Scientist: How does a small helical protein grip a site where glutamates surround exposed hydrophobic side chains on a few strands and loops?

Colleague: It has to cover the greasy parts while accommodating carboxylates, which are costly to pull out of water. Here the target is a Rieske 2Fe-2S domain-containing protein from Alphaproteobacteria. All structures and binding effects are computed rather than measured, and may be mistaken.

Scientist: The target sequence is: MAVWIEACGTEDIGAEEVIRFDHDGRTFIIARDHENHFYCSDGLCTHEEIHLSGGLVVENTIECPKHSSIFNLSTGEVETPPACEDLRTYPTRTEKGRVFVEV

The starting binder, our first incumbent, has 87 residues: GLLIEIYIYEILRVVAERPDRKALARRVLEKIKERYKDKDEERVAKRLYYAVTKYPTIEEKAEYLLKKRSEFTEEALRRVLELVREQ

Folding the sequences together gives this model.
């Protein structure tokens, strides 16, 4: 069952940065883009299950640290191989300086 | 200012038509993040990396970087120019 949970504070993630978020045995990333929008996706790259919290965020994309697959943070779509499966993304909202995700 | 635009074009003159431009821009970005840790330089290097990755022509790369010029300082651009010249 998907539920809204509080993941972090908005100030826990700088612009174009990413953090790891673990909840209930599952792992995710929370990322902030260049326009201060927040995103949540599965934490593991779909290519070789490398955790994307070590990745490079530029604008609204994230690059996997191992083989440089690039994903769109908003849609999860693969923009650059070698990954060929999109990331699953989750609804994300901010309220009063806190970031909530529906996972 | 005028020096910001001059430095953007000088950086692109060094980088934009090299076959290894993506790898070059990435090495510069990683060197800044690991060794110098200067946020202004990092911002320039991130935008350069994005420009060489996403845009095919020097004109499109320049248009993108010029649109981002308010994010840059003259000193950070000069420093990145030095770094790309070293590659």
């Amino acid at each position: 069952m998907a539920v809204w949970i509080e993941a972090c504070g908005t100030e826990d993630i700088g612009a174009e940065e990413v953090i790891r978020f673990d909840h209930d045995g599952r792992t995710f990333i929370i990322a902030r883009d260049h326009e201060n929008h927040f995103y949540c996706s599965d934490g593991l790259c779909t290519h070789e299950e490398i955790h994307l919290s070590g990745g490079l965020v530029v604008e609204n994309t994230i690059e996997c640290p191992k083989h440089s697959s690039i994903f769109n943070l908003s849609t999860g779509e693969v923009e650059t191989p070698p990954a060929c499966e999109d990331l699953r993304t989750y609804p994300t909202r901010t309220e009063k300086g806190r970031v909530f995700v529906e996972v | 200012g005028l020096l910001i635009e001059i430095y953007i074009y000088e950086i692109l003159r060094v980088v934009a038509e090299r076959p290894d431009r993506k790898a070059l821009a990435r090495r510069v970005l990683e060197k800044i993040k690991e060794r110098y840790k200067d946020k202004d330089e990092e911002r320039v290097a991130k935008r350069l990396y994005y420009a060489v990755t996403k845009y095919p022509t020097i004109e499109e790369k320049a248009e993108y970087l010029l649109k981002k010029r308010s994010e840059f300082t003259e000193e950070a651009l000069r420093r990145v120019l030095e770094l790309v010249r070293e590659q």

Does p.Tyr50Ala show enhanced affinity over it?

Colleague: No, predicted affinity is comparable. The binder's Tyr50, in helix 3, lies against the target's Val58 and Glu59, whereas alanine only grazes Val58. The ring apparently adds little, and the incumbent stays.

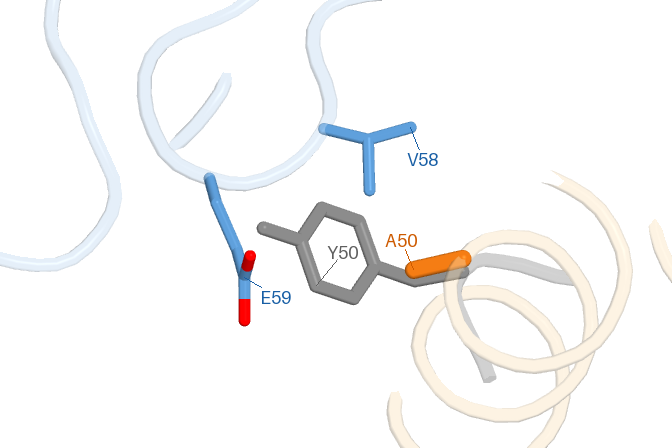
The p.Tyr50Ala swap beside target Val58 and Glu59, with the old side chain gray, the new one orange and target residues blue. Dashes in these pictures mark polar contacts in a single prediction; the discussion ignores those that don't recur across predictions.

Scientist: I'm deciding whether to order p.Tyr50Trp. Does it bind better or worse?

Colleague: Neither, it's predicted to be about the same. Tryptophan keeps tyrosine's partners and also reaches the target's Thr61 and Ile70. Covering more surface seems insufficient here, so tyrosine remains.

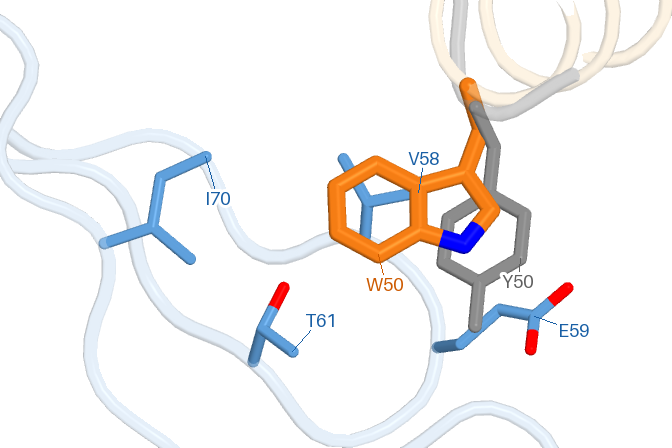
The p.Tyr50Trp swap with target Val58, Glu59, Thr61 and Ile70.

Scientist: How would binding shift with p.Lys54Val?

Colleague: It is predicted to weaken. Lys54, in binder helix 3, forms a salt bridge with the target's Glu79, which short, neutral valine cannot do. That may be the cause, though the variant has no reliable placement to inspect.

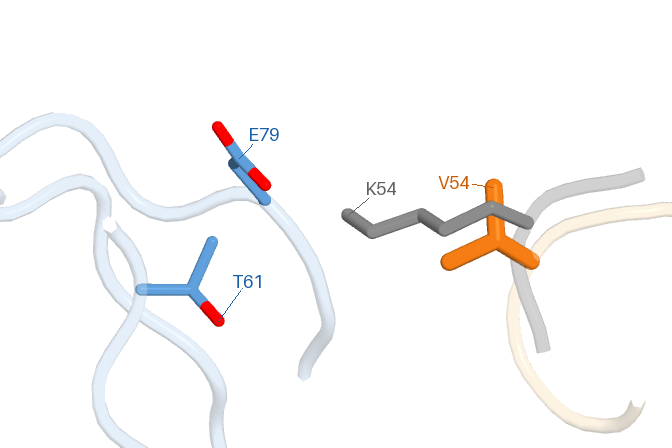
The p.Lys54Val swap with target Thr61 and Glu79.

Scientist: Which binds more tightly, p.Arg47Met or the incumbent?

Colleague: The incumbent, by prediction. Its Arg47, also in helix 3, pairs with the target's Glu16. Methionine offers length without charge, and the modelled complex becomes uncertain, suggesting that the charge matters.

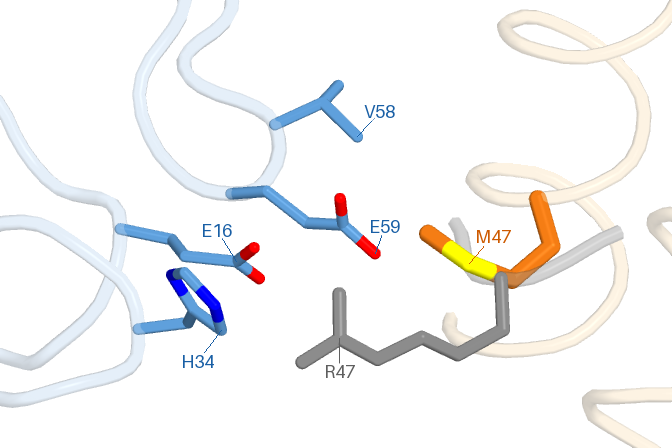
The p.Arg47Met swap with target Glu16, His34, Val58 and Glu59.

Scientist: Does p.Tyr50Arg enhance affinity?

Colleague: Yes, predicted affinity is greatly enhanced, making this the new incumbent. Arginine still rests against the target's Val58 and Glu59, but adds a salt bridge to Glu59. The binder's Arg47 now touches and bridges Glu59 too, while its Lys54 lets go of Glu79. Arginine probably suits this spot because its hydrocarbon stem can cover valine while its tip meets the acid, a charge pairing that alanine and the aromatics lack.

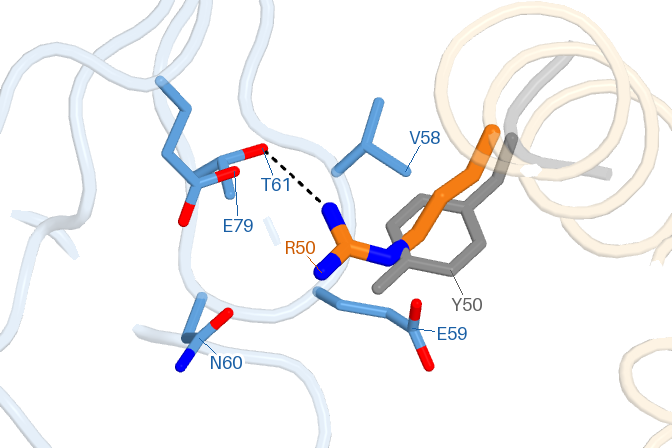
The p.Tyr50Arg swap with target Val58, Glu59, Asn60, Thr61 and Glu79.

Scientist: Should I expect better or worse binding from p.Leu29Met?

Colleague: Worse; predicted binding drops, so leucine stays. Both side chains sit against the target's Leu56 from helix 2, though the binder's Arg50 loses its packing against Glu59. Flexible methionine may fit less snugly, but the contacts don't settle it.

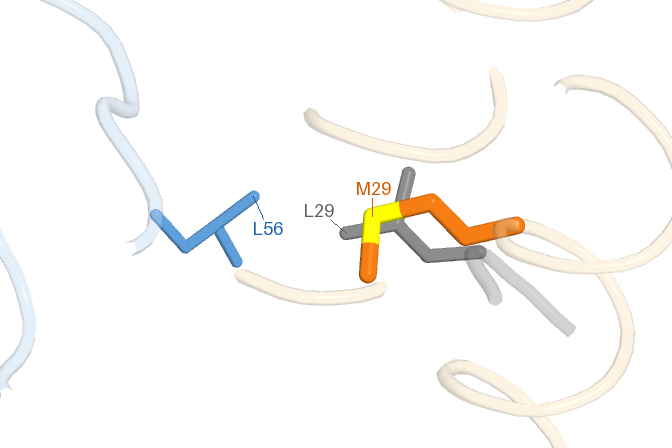
The p.Leu29Met swap with target Leu56.

Scientist: What would p.Pro19Glu/p.Lys22Arg/p.Leu29Ile do to binding?

Colleague: The prediction is that it strengthens, and all three swaps enter the incumbent. In helix 2, Lys22 has no steady partner, but Arg22 bridges the target's Glu63 and hydrogen-bonds to the backbone of Ser68. Ile29 keeps the contact with Leu56, and loop position 19 stays clear of the target either way. Elsewhere the binder's Thr53 settles against Ile70, while Lys46 loses a bridge to Glu16 and Arg50 its packing against Glu59. Arg22 is a plausible contributor, but this step cannot divide the credit.

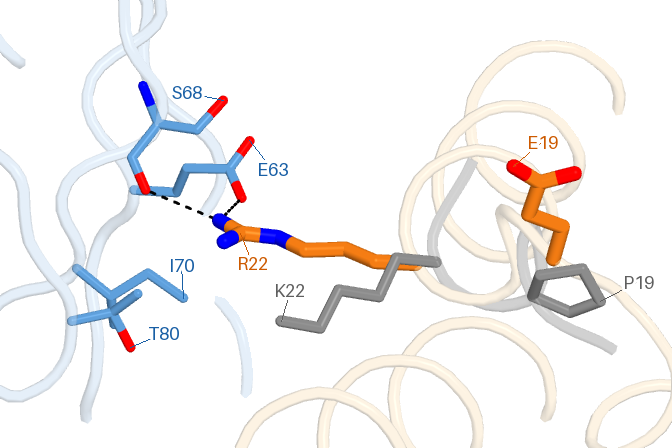
The p.Lys22Arg and p.Pro19Glu swaps with target Glu63, Ser68, Ile70 and Thr80.

Scientist: Compare p.Lys46Phe/p.Arg50Leu/p.Lys68Arg with the incumbent: which binds more tightly?

Colleague: The incumbent, by a wide predicted margin. Its Lys46, in helix 3, hydrogen-bonds to the backbone of the target's Glu16 and Val57 and leans on Glu16 and Val58. Its Arg50 now bridges Glu59 and Glu79, and Lys68, in helix 4, bridges Glu59. Phenylalanine and leucine cannot supply those polar bonds, although Arg68 retains its charge. With no dependable model of the complex, no single swap can be blamed.

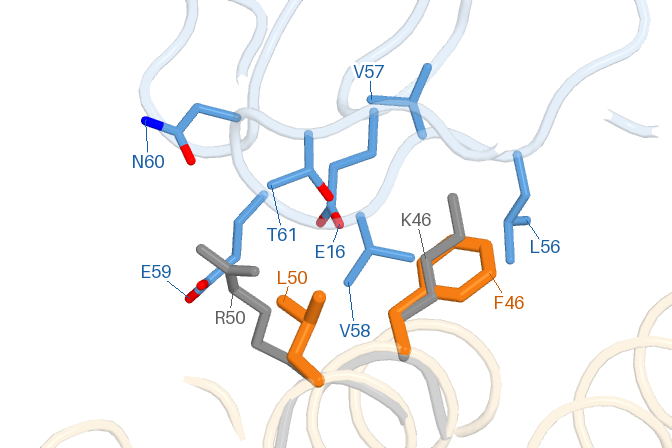
The p.Lys46Phe and p.Arg50Leu swaps, overlaid on the earlier pose, with target Glu16 and Leu56 through Thr61.

Scientist: Is affinity enhanced by p.Glu5Arg/p.Arg18Tyr/p.Arg22Lys?

Colleague: No, it is predicted to diminish. Binder positions 5, in helix 1, and 18, in a loop, make no lasting target contact before or after. Lys22 only brushes Glu63 and Ser68, where arginine bonds to both. Arg50 gains hydrogen bonds to Thr61 and the Val58 backbone but releases Glu79, and the binder's Thr53 and Tyr64 lose their packing. Lysine's shorter reach may contribute, though the other swaps could too.

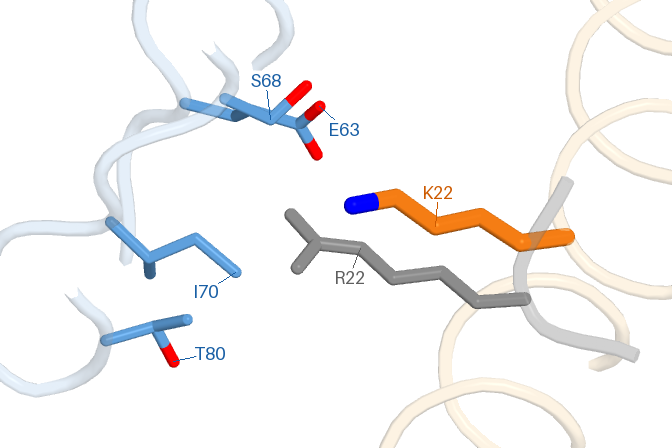
The p.Arg22Lys swap with target Glu63, Ser68, Ile70 and Thr80.

Scientist: If I order p.Lys46Arg, do I get better or worse binding?

Colleague: Much worse, the prediction says, and no convincing arrangement emerges. The charge is unchanged, so shape is the likely problem. Lysine's compact ammonium tip meets the target backbone at Glu16 and Val57, where a broad, flat guanidinium may not fit.

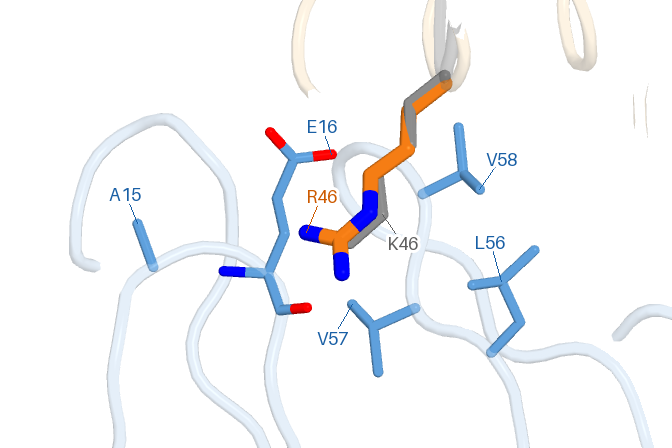
The p.Lys46Arg swap, overlaid on the earlier pose, with target Ala15, Glu16, Leu56, Val57 and Val58.

Scientist: How would binding shift if the binder took on p.Lys46Ile/p.Arg47Gln/p.Arg50Asp?

Colleague: It would likely weaken sharply, and the model cannot place the binder with confidence. Helix 3 gives up the lysine that bonds to the target backbone and both arginines that pair with Glu16, Glu59 and Glu79. Aspartate may also repel those acids, but the effects are inseparable.

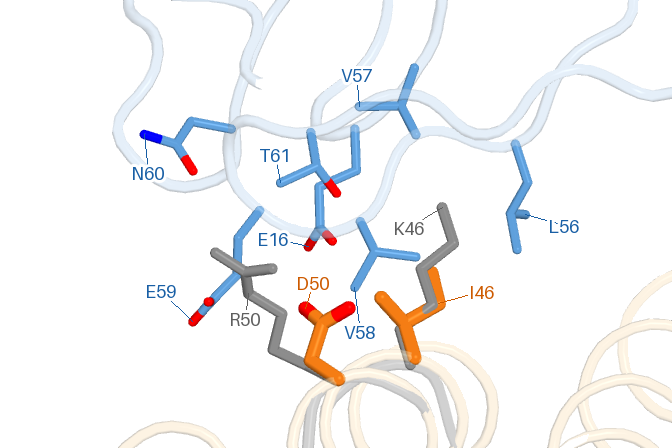
The p.Arg50Asp and p.Lys46Ile swaps, overlaid on the earlier pose, with target Glu16 and Leu56 through Thr61.

Scientist: Between p.Arg22Gln/p.Lys39Ile/p.Lys46Arg and the incumbent, which holds tighter?

Colleague: The incumbent is predicted to, by far; the variant's position is unresolved. Neutral residues cannot reproduce the bridges from the binder's Arg22 to Glu63 or from Lys39, in helix 3, to Glu17. Yet p.Lys46Arg alone is already very damaging, so this says little about the other swaps.

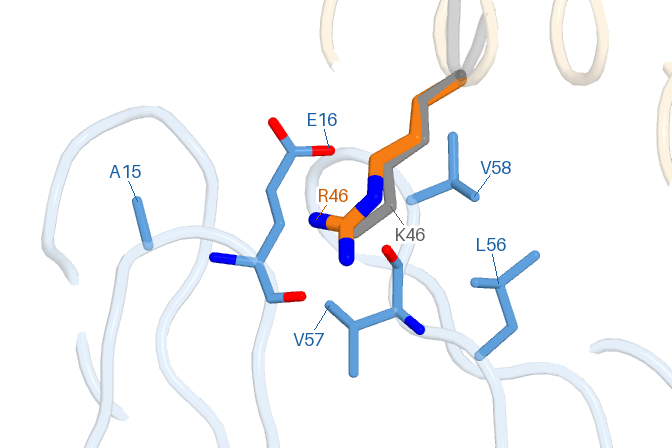
The p.Lys46Arg swap, overlaid on the earlier pose, with target Ala15, Glu16, Leu56, Val57 and Val58.

Scientist: Does p.Tyr64Lys show enhanced affinity?

Colleague: No, computed affinity is greatly diminished, with no trustworthy pose. Tyr64, in helix 4, both packs against and hydrogen-bonds to the target's Glu59. That glutamate already pairs with the binder's Arg47, Arg50 and Lys68, so another positive charge may crowd them while sacrificing the ring's support.

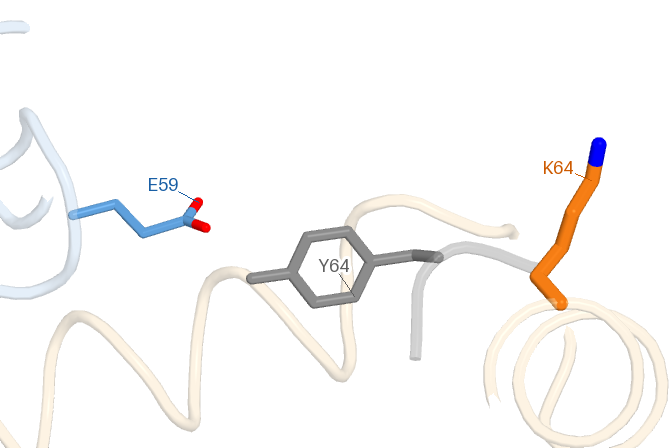
The p.Tyr64Lys swap, overlaid on the earlier pose, with target Glu59.

Scientist: Would p.Arg26Leu/p.Lys46Gln/p.Lys68Glu bind better or worse?

Colleague: Worse; predicted binding drops steeply, and the binding geometry is unclear. The incumbent's Arg26, in helix 2, covers the target's Leu56 and bridges Glu63; leucine could only do the first. Glutamine removes the charge at binder position 46, and Glu68 puts an acid where lysine pairs with Glu59. Any of these could hurt.

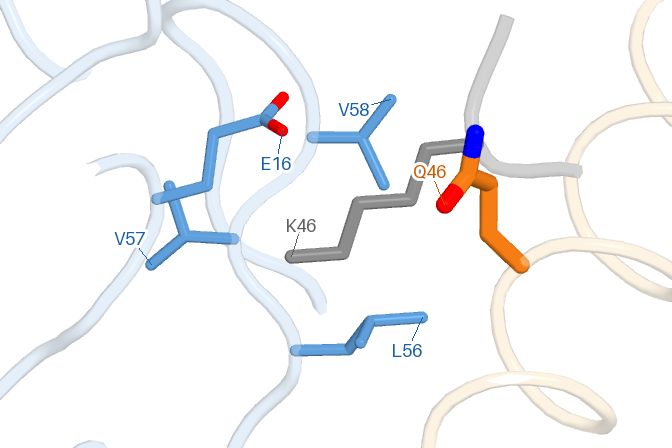
The p.Lys46Gln swap with target Glu16, Leu56, Val57 and Val58.

Scientist: Which way would p.Arg22Lys/p.Ala25Leu/p.Lys61Met move binding?

Colleague: Toward weaker, in the prediction. Binder positions 25, in helix 2, and 61, in helix 4, have no steady target partner in either form. Lys22 again scarcely reaches Glu63 and Ser68, and Thr53 again leaves Ile70. The repetition points toward arginine at 22, without isolating it.

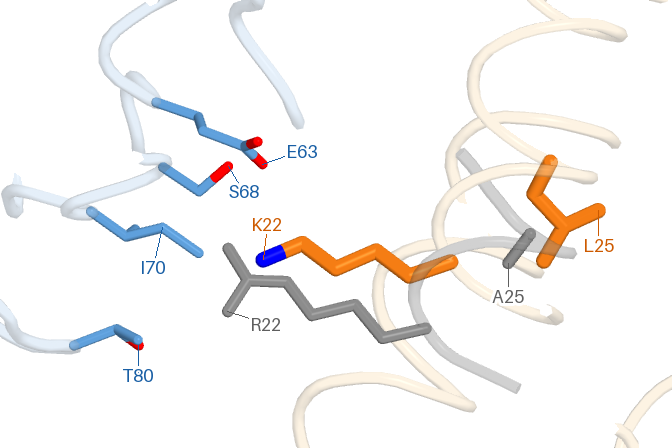
The p.Arg22Lys and p.Ala25Leu swaps with target Glu63, Ser68, Ile70 and Thr80.

Scientist: Compare p.Arg50Tyr with the incumbent: which is tighter?

Colleague: The incumbent is expected to be. Tyrosine packs against the target's Val58 and Glu59 but forfeits the bridges to Glu59 and Glu79. The binder's Arg47 also loses its packing against Glu59, and Thr53 against Ile70. This reversal supports the value of charge at 50.

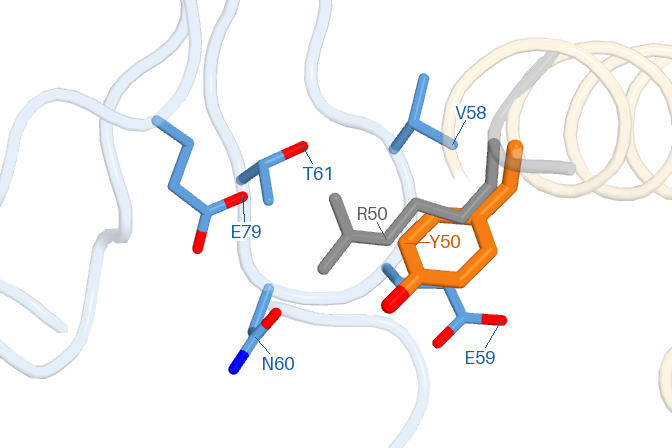
The p.Arg50Tyr swap with target Val58, Glu59, Asn60, Thr61 and Glu79.

Scientist: Does p.Arg22Glu enhance affinity?

Colleague: No, predicted affinity falls heavily. Glu22 keeps neither of arginine's bonds to the target's Glu63 and Ser68, and the binder shifts. Its Arg26 leaves Leu56, Arg50 leaves Glu79, and Thr53 leaves Ile70. Repulsion from Glu63 probably compounds the lost bonds.

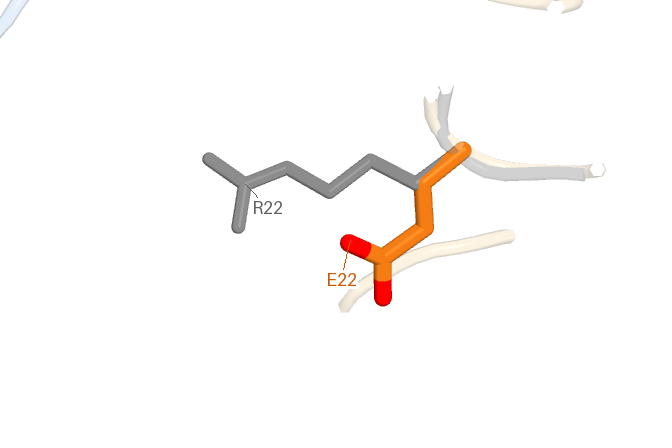
The p.Arg22Glu swap, with the old binder overlaid on the new pose and no target residue near enough to draw.

Scientist: Which design comes out best?

Colleague: The one carrying p.Pro19Glu/p.Lys22Arg/p.Leu29Ile/p.Tyr50Arg, predicted to bind far better than the start, with a confidently modelled interface. Its sequence is: GLLIEIYIYEILRVVAEREDRRALARRVIEKIKERYKDKDEERVAKRLYRAVTKYPTIEEKAEYLLKKRSEFTEEALRRVLELVREQ

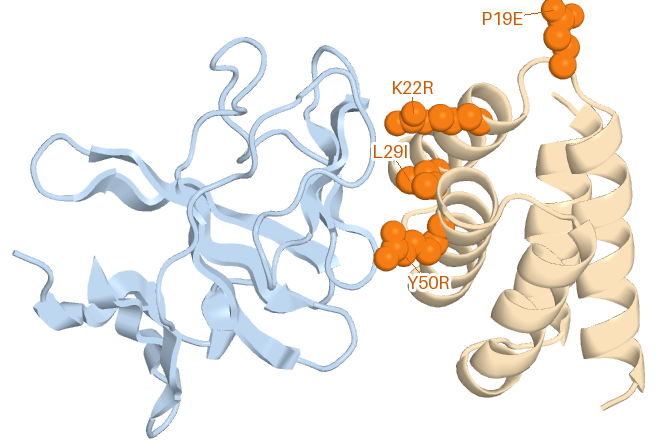
The final complex, with the target pale blue, the binder pale orange and side chains that differ from the start as orange spheres.

Scientist: So what does this target want from a binder?

Colleague: The predictions favor precisely placed positive charges around a hydrophobic contact. On the binder, that means arginine at 50 for the target's Val58, Glu59 and Glu79, at 47 for Glu16 and Glu59, and at 22 for Glu63 and Ser68. Position 46 favors lysine against the target backbone, and 64 favors tyrosine beside Glu59.

The binder's Ile29, Arg26 and Tyr49 cover the target's Leu56, the latter two also bonding to Glu63. Thr53 meets Ile70, while Lys39 and Lys68 pair with Glu17 and Glu59. None of these is tested alone, so their importance is less certain.

The predictions argue against acids facing these glutamates, neutral replacements for the bridging residues, and methionine at 29. They also warn against treating positive charge as sufficient: arginine at 46 and lysine at 64 both fare badly, so each side chain needs the shape its spot allows.